The target is the bacterial small ribosomal subunit protein uS5.

Target sequence: MQEAGIGTTTDGIQEKLVAVRRTAKVVKGGRVFGFSALVVAGDGDGKVGFGLGKAREVPSAIQKATENARRNMISVPLYGATLHHAIKATHASSTVLMLPASEGTGVIAGNAMRAIFEVMGVQNVLAKCIGSSNPINVVRATFKGLKQMETPESVAAKRGKAIEEIVE

Starting antibody Fv, numbered sequentially along each chain: VH: QVQLVQSGAEVKKPGASVKVSCKASGYDFDLYYMNWVRQAPGQGLEWMGWITPVFGITNYAQKVQGRVTMTADTSTSTAYMDLRSLRSDDTAVYYCARSRIPPYNRALDVWGQGTTVTVSS VL: DIVMTQTPLSLSVTPGQPASISCKSSQSLVDKIGDTFLYWYLQKPGQPPQLLIYKVSNRFSGVPDRFSGSGSGTDFTLKISRVEAEDVGIYYCMQGRQLPYTFGQGTKVEIK

Backbone model:
Amino acid sequence: MQEAGIGTTTDGIQEKLVAVRRTAKVVKGGRVFGFSALVVAGDGDGKVGFGLGKAREVPSAIQKATENARRNMISVPLYGATLHHAIKATHASSTVLMLPASEGTGVIAGNAMRAIFEVMGVQNVLAKCIGSSNPINVVRATFKGLKQMETPESVAAKRGKAIEEIVE
Amino acid sequence: QVQLVQSGAEVKKPGASVKVSCKASGYDFDLYYMNWVRQAPGQGLEWMGWITPVFGITNYAQKVQGRVTMTADTSTSTAYMDLRSLRSDDTAVYYCARSRIPPYNRALDVWGQGTTVTVSS
Amino acid sequence: DIVMTQTPLSLSVTPGQPASISCKSSQSLVDKIGDTFLYWYLQKPGQPPQLLIYKVSNRFSGVPDRFSGSGSGTDFTLKISRVEAEDVGIYYCMQGRQLPYTFGQGTKVEIK
Repeated sequence: MQEAGIGTTTDGIQEKLVAVRRTAKVVKGGRVFGFSALVVAGDGDGKVGFGLGKAREVPSAIQKATENARRNMISVPLYGATLHHAIKATHASSTVLMLPASEGTGVIAGNAMRAIFEVMGVQNVLAKCIGSSNPINVVRATFKGLKQMETPESVAAKRGKAIEEIVE
Repeated sequence: QVQLVQSGAEVKKPGASVKVSCKASGYDFDLYYMNWVRQAPGQGLEWMGWITPVFGITNYAQKVQGRVTMTADTSTSTAYMDLRSLRSDDTAVYYCARSRIPPYNRALDVWGQGTTVTVSS
Repeated sequence: DIVMTQTPLSLSVTPGQPASISCKSSQSLVDKIGDTFLYWYLQKPGQPPQLLIYKVSNRFSGVPDRFSGSGSGTDFTLKISRVEAEDVGIYYCMQGRQLPYTFGQGTKVEIK
């Protein structure tokens, strides 16, 4: 079946819908129903973001989430088409593990994490969620982990040392 | 302190199997490969394979492919190597050794004490 | 498989004198980024191997500075500037460039 994503825009940003949920808000006079969407966006070259959007209709919720994802991108250094090192990170009750992988492995991950890797240009990775698989918490844990990504160059620059002295 | 502690020596007859354990402590077991390396008496080192403990994904050296099964129990931080259809040339000391997951450093930086497996009739 | 060839296979050294061990690989150990995946281990009598040098020239934690590694591409050298009694054992080079990881035959270092 086709990818459930939004597709690549003319500026080279790839966008993917991760989740949509129906929401209810109690107000005077009853309940108001709407939708919450979770979208990831990336440039295929290490820039990646996510966004939540809420609206009374799904297309509007997705559009808002997409705008938020584009506004809130981080730059993650990559080692070719994979990660620089193994990362474990937790948000709420979701723990994510992400391991670099060799060419040919592909993206071995659940739906939420796969979407992130695909839009950011990671083609080889082993990833797993431990604990809650709530897509919002999984995405937040994944971004928390990706923000911790370091290279030998970035570590050496912080410490004023040669790259060879840092990588062990 | 990072430490790998292996199960005790085994004496086996040809055709039997052996399962060697390797208990890890002092580091996050989920973040490293566990490798197995053997050394026949008076011989050099031979890499047998590795496992990714959380994913259970393995890579075996061709020489032992089909006879070896590597497993891991992340709840006890213990790796296992099961070698079947033993032959006399499987007599060796078997080591577990951890390594970082590529791409950078692939050194076997911590080794277990070794487990002697003797296969004789 | 990448074949690792060590020379010499045995070395007898007077205490305090230098020692040098050569390791040659059957193909380049350099990856696309320029990292070189050559490692040295020492196996002292009755002990498991221990890591000495990683990625050609980097001493592992706790390894004395009398040990040094050098080389490039396919030709590598381990040097001990002043051999001590505790340096006795078998030295192995290993390539980590591709699976299966492979070791040299070992170089036994003894004191005269």

Every structure and binding effect described here is a computed prediction, not a measurement.

## Mutant 1: heavy 52, light 33 and 54

With heavy Thr52 to Ile, light Ile33 to Tyr and light Tyr54 to His, predicted binding is improved. Heavy Ile52 grazes target Leu99 and Leu126, where threonine has no lasting contact. Light Tyr33 keeps the contact with target Tyr79 and extends it to Gly80. Light His54 gives up a hydrogen bond to the backbone of target Val167 but lies against both Val167 and Glu168.

Elsewhere, heavy Val54 gains a backbone hydrogen bond to target Lys128, and light Asp31 loses its hydrogen bond to target Tyr79. Broader surface contact may explain the gain, although this comparison cannot credit any one substitution. All three are carried forward as the current lead.

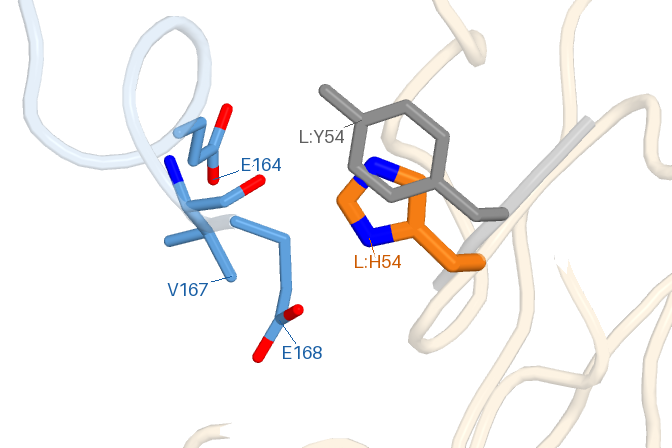
Light Tyr54 to His is shown near target Glu164, Val167 and Glu168, with the old side chain gray, the new one orange and the target residues blue. Dashes in these pictures mark polar contacts in a single prediction; some don't hold up in repeat predictions, and the text doesn't count them.

## Mutant 2: heavy 54

As for heavy Val54 to Glu, modelled binding is essentially unaffected. This CDR-H2 residue keeps its contact with target Leu97 and its backbone hydrogen bond to Lys128, and adds a salt bridge to that lysine. The cost of stripping water from the charges may cancel their attraction. The current lead keeps valine.

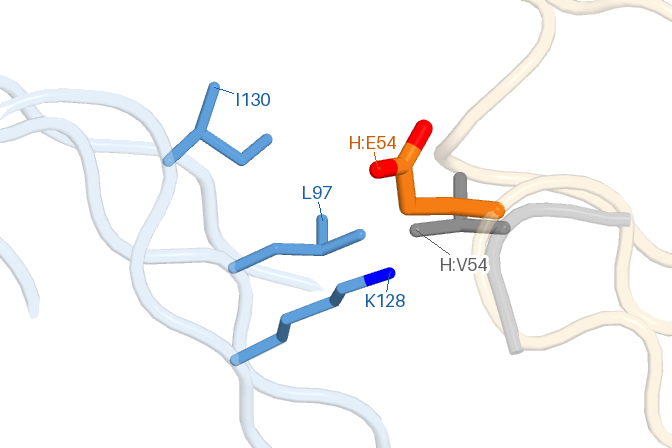
Heavy Val54 to Glu is shown with target Leu97, Lys128 and Ile130.

## Mutant 3: heavy 30 and 105, light 31

Combining heavy Asp30 to Glu, heavy Asn105 to Phe and light Asp31 to Trp is expected to leave the antibody less able to bind. Heavy Glu30 preserves the salt bridge to target Lys88. Heavy Phe105 trades a marginal contact with target Glu168 for one with Val167, and light Trp31 meets target Tyr79 more fully. Heavy Pro103 reaches target Thr82, while heavy Arg100 loses a salt bridge to target Glu168. These changes identify no clear cause, and the mutant is set aside.

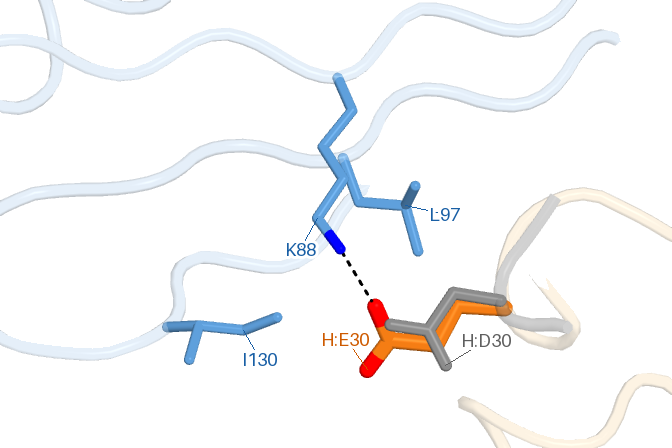
Heavy Asp30 to Glu is shown with target Lys88, Leu97 and Ile130.

## Mutant 4: heavy 55

Heavy Phe55 to Ile brings a large predicted impairment. In the current lead, this CDR-H2 ring rests on target strand residues Leu99, Leu126, Ala127 and Lys128. The mutant cannot be placed reliably on the target, so its contacts are unknown. A smaller, branched side chain plausibly fails to cover the same surface, and phenylalanine stays.

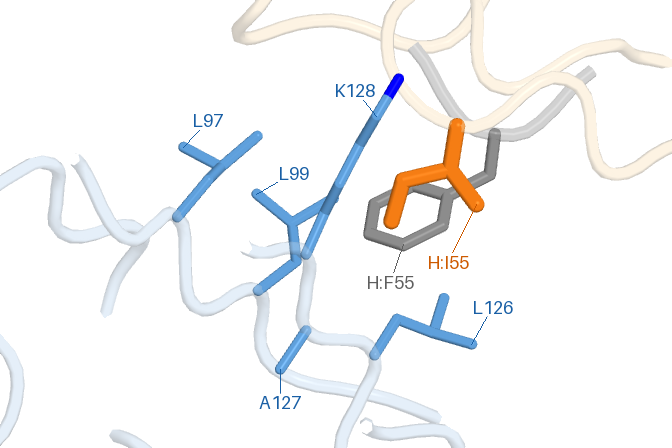
Heavy Phe55 to Ile is shown with target Leu97, Leu99, Leu126, Ala127 and Lys128.

## Mutant 5: light 54

The computed result for light His54 to Tyr is little change in binding. The restored framework tyrosine touches target Glu168 but not Val167, which heavy Tyr104 now meets. Light Phe60 also reaches target Glu168, and the heavy Arg100 salt bridge disappears. Because the reversal is neutral, the gain in Mutant 1 probably comes from heavy Ile52, light Tyr33 or both. Histidine remains in the current lead.

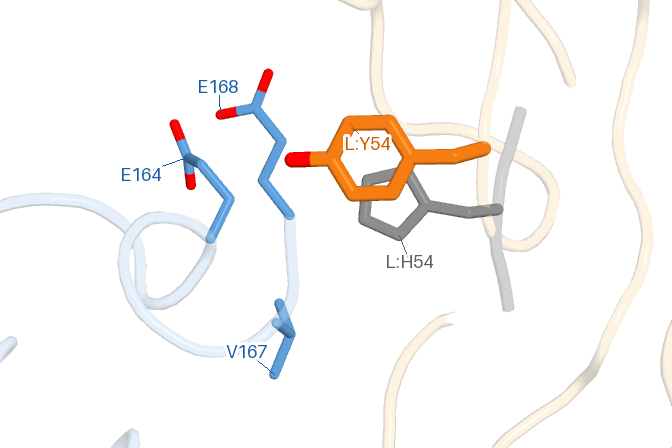
Light His54 to Tyr is shown with target Glu164, Val167 and Glu168.

## Mutant 6: heavy 31

With heavy Leu31 to Arg, predicted binding is impaired. Leucine in CDR-H1 spans target Ala86 and Leu97, whereas arginine retains only Ala86. The heavy Arg100 salt bridge is also lost, but Mutant 5 tolerates that. More likely, a positive charge is poorly suited to a nonpolar patch near target Lys88. Leucine is retained.

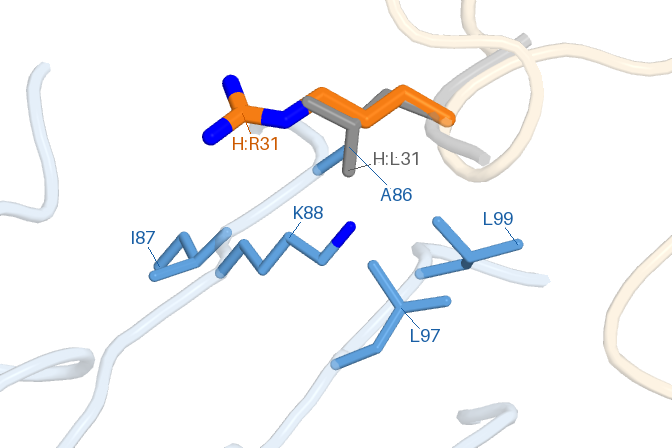
Heavy Leu31 to Arg is shown with target Ala86, Lys88 and Leu97.

## Mutant 7: heavy 55

Heavy Phe55 to Trp is expected to leave the antibody about as able to bind as before. The indole covers the same target residues as the phenyl ring and adds a hydrogen bond to the backbone of Ala127. Heavy Ile52 settles against target Leu126, while light His54 loses target Val167. The site apparently accepts a larger aromatic group without rewarding it, so the current lead stands.

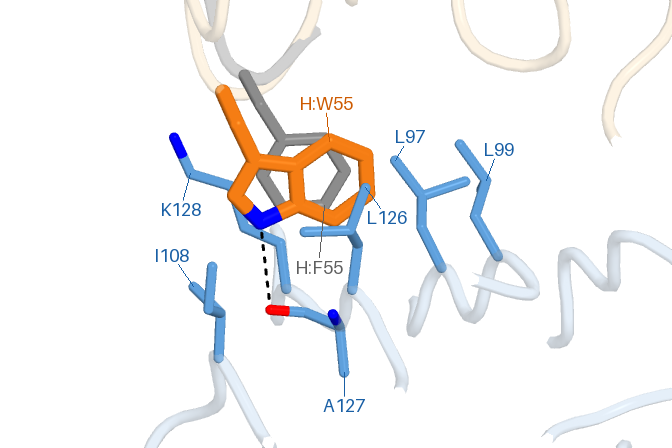
Heavy Phe55 to Trp is shown with target Leu99, Leu126, Ala127 and Lys128.

## Mutant 8: heavy 54

Heavy Val54 to Ala brings a predicted improvement. Alanine gives up the contact with target Leu97 but keeps the backbone hydrogen bond to Lys128, which needs no side chain. Heavy Asp30 now meets target Leu97, suggesting that the smaller residue lets the neighboring loop fit more closely. The heavy Arg100 salt bridge to target Glu168 is lost again and appears dispensable. This mutant becomes the current lead.

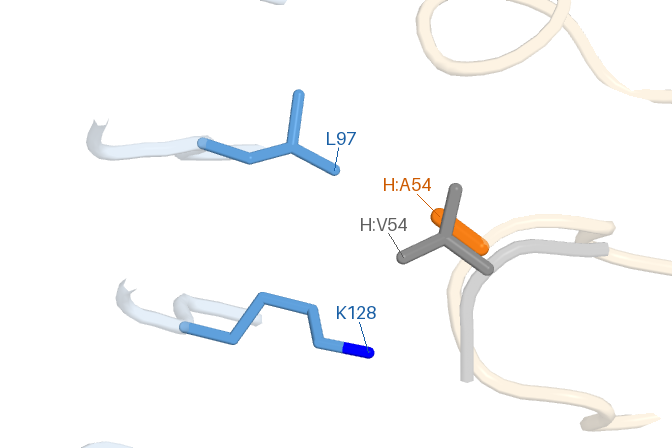
Heavy Val54 to Ala is shown with target Leu97 and Lys128.

## Mutant 9: heavy 31 and 55

The computed result for heavy Leu31 to Ile with heavy Phe55 to Tyr is much poorer binding. Heavy Ile31 still touches target Ala86. Heavy Tyr55 keeps the ring contacts and adds hydrogen bonds to the target backbone at Leu97, Leu126, Ala127 and Lys128, while heavy Asp30 loses target Leu97.

The contacts alone do not explain so large a drop. Burying a hydroxyl may cost more than its bonds repay, but the altered branching at heavy 31 could also contribute. Neither substitution is kept.

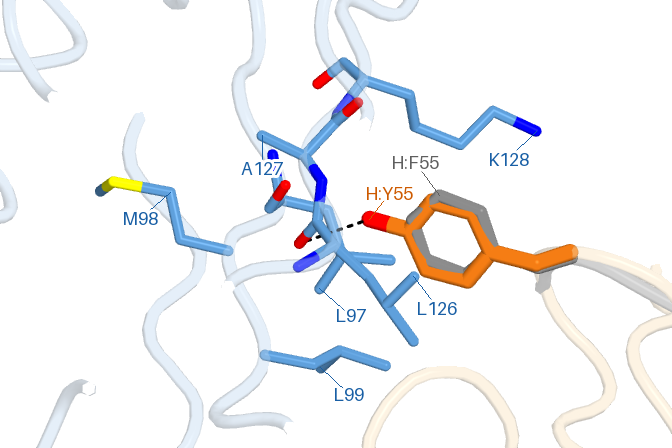
Heavy Phe55 to Tyr is shown with target Leu97, Leu99, Leu126, Ala127 and Lys128.

## Mutant 10: heavy 28 and 52

With heavy Asp28 to His and heavy Ile52 to Val, predicted binding is impaired. Heavy Asp28 forms a salt bridge with target Lys88, but histidine makes no persistent contact, and heavy Asp30 also loses its close fit against that lysine. Heavy Val52 sits against target Leu126, which isoleucine only grazes. The lost charge pair is the likelier cause, though it is not tested alone. The current lead is unchanged.

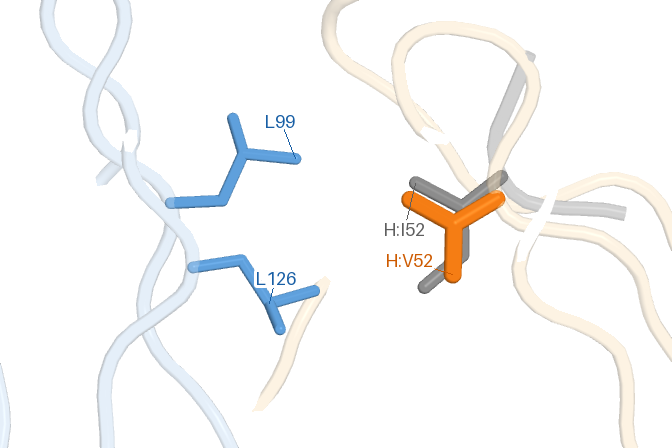
Heavy Ile52 to Val is shown with target Leu99 and Leu126.

## Mutant 11: heavy 31, 55 and 104

As for heavy Leu31 to Tyr, heavy Phe55 to Gln and heavy Tyr104 to Ser, modelled binding suffers severely. Heavy 31 loses target Ala86, and heavy 104 loses target Tyr79 and Pro152. The antibody adopts a different pose, with heavy Gln55 against target Ala19 and hydrogen bonded to the backbone of Val18 and Val20. Removing the rings at heavy 55 and 104 together may leave too little to hold the original orientation. The mutant is discarded.

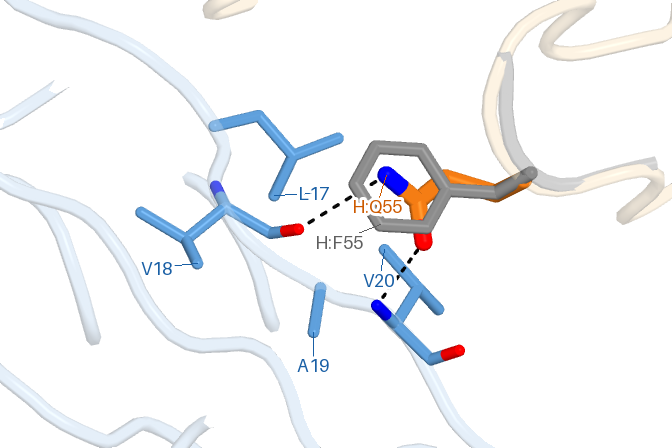
Heavy Phe55 to Gln is shown with target Leu17, Val18, Ala19 and Val20, with the old binder laid onto the new pose.

## Mutant 12: heavy 54 and 103, light 35

Combining heavy Ala54 to Phe, heavy Pro103 to Tyr and light Asp35 to Val is expected to leave the antibody far less able to bind. In the current lead, heavy Ala54 makes its backbone bond to target Lys128, heavy Pro103 nestles among target Tyr79, Thr82 and Pro100, and light Asp35 hydrogen bonds to target Tyr79. No dependable model of the mutant complex emerges. Crowding, altered CDR-H3 shape and loss of a polar partner are all possible causes. None of the substitutions is retained.

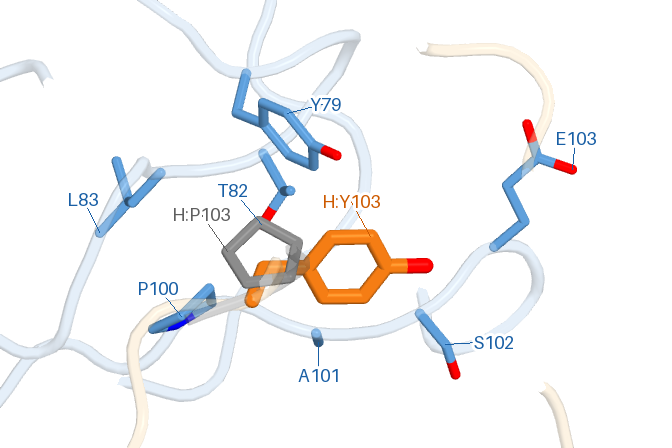
Heavy Pro103 to Tyr is shown with target Tyr79, Thr82 and Pro100.

## Mutant 13: heavy 55

Heavy Phe55 to Ile, now beside heavy Ala54, again brings a large predicted impairment. Isoleucine reaches target Leu99, Leu126 and Lys128 but misses Leu97 and Ala127, both of which the ring covers. Heavy Asp30 also loses target Leu97. Hydrophobicity alone thus seems insufficient without the breadth of a ring, and phenylalanine stays.

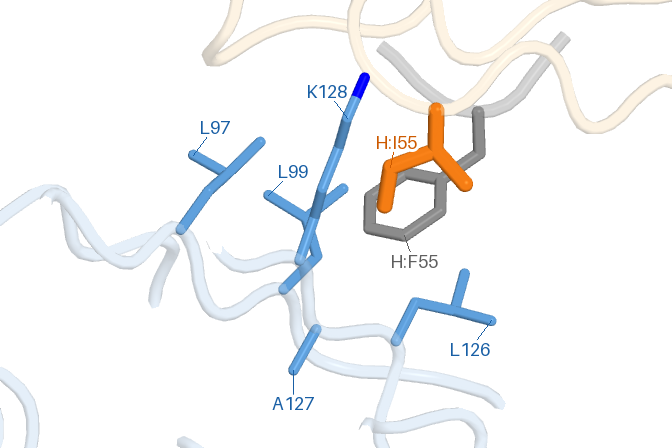
Heavy Phe55 to Ile is shown with target Leu97, Leu99, Leu126, Ala127 and Lys128.

## Mutant 14: light 33

The computed result for light Tyr33 to Phe is essentially unchanged binding. Either ring at this CDR-L1 position lies against target loop residues Tyr79 and Gly80, so the hydroxyl appears to contribute little. The current lead keeps tyrosine.

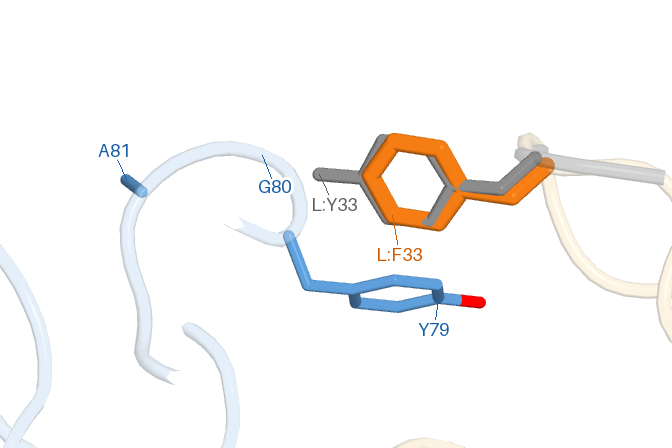
Light Tyr33 to Phe is shown with target Tyr79, Gly80 and Ala81.

## Mutant 15: heavy 100 and 102

With heavy Arg100 to Glu and heavy Pro102 to Ser, predicted binding is improved. The arginine only brushes target Glu168, and glutamate has no stable contact. Serine, like proline, just skims target Pro100. The visible gain lies farther along CDR-H3, where heavy Tyr104 forms a hydrogen bond to the backbone of target His84. The pair may act indirectly by letting the loop adjust, though their contributions cannot be separated. Both enter the current lead.

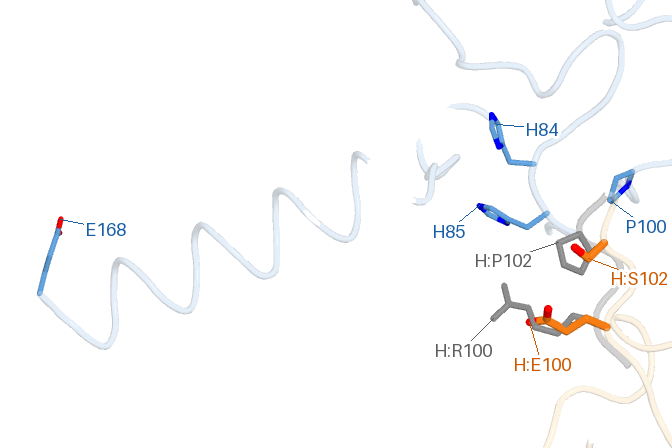
Heavy Pro102 to Ser and heavy Arg100 to Glu are shown with target His84, His85, Pro100 and Glu168.

## Mutant 16: heavy 54

As for heavy Ala54 to Trp, modelled binding suffers greatly. The indole touches target Lys88, Leu97, Lys128 and Ile130, but the backbone hydrogen bond to Lys128 is gone, and heavy Asp30 loses target Leu97. Alanine, valine and glutamate all preserve that bond, so tryptophan's bulk probably displaces the loop. Alanine is retained.

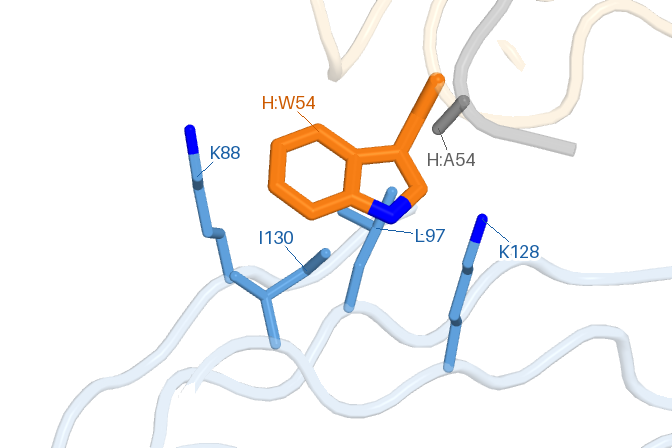
Heavy Ala54 to Trp is shown with target Lys88, Leu97, Lys128 and Ile130.

## What the predictions favor

Mutant 15 is the best design overall, with a confidently modelled interface and far better predicted binding than the start. It carries heavy Ile52, Ala54, Glu100 and Ser102, with light Tyr33 and His54.

Final sequence: VH: QVQLVQSGAEVKKPGASVKVSCKASGYDFDLYYMNWVRQAPGQGLEWMGWIIPAFGITNYAQKVQGRVTMTADTSTSTAYMDLRSLRSDDTAVYYCARSEISPYNRALDVWGQGTTVTVSS VL: DIVMTQTPLSLSVTPGQPASISCKSSQSLVDKYGDTFLYWYLQKPGQPPQLLIHKVSNRFSGVPDRFSGSGSGTDFTLKISRVEAEDVGIYYCMQGRQLPYTFGQGTKVEIK

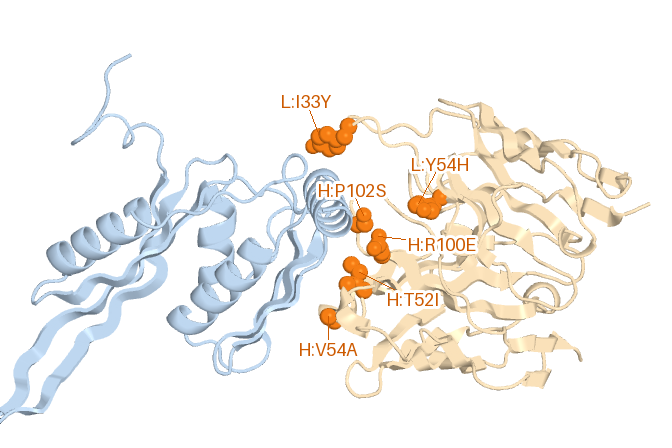
The final complex is shown with the target pale blue, the binder pale orange and side chains that differ from the start as orange spheres.

On the target strands, the predictions favor phenylalanine or tryptophan at heavy 55, facing the patch formed by target Leu97, Leu99 and Leu126 to Lys128. Nonpolar heavy Ile57 and Ile101 flank this contact. Heavy 54 does best when small, with its backbone bonded to target Lys128. Nearby, the favored arrangement has aspartates at heavy 28 and 30 for target Lys88, and leucine at heavy 31 for target Ala86.

On the target loops, Tyr79 is surrounded by heavy Pro103 and Tyr104, a hydrogen-bonding light Asp35, and light 33, where tyrosine or phenylalanine serves. Light Lys32 adds a salt bridge to target Glu103.

The predictions disfavor isoleucine at heavy 55, tryptophan at heavy 54 and arginine at heavy 31. Tyrosine or glutamine at heavy 55 and loss of the charge at heavy 28 are also suspect, though seen only in combinations. Added contacts are no guarantee of better predicted binding, especially when they disturb the fit of CDR-H2 against the strands.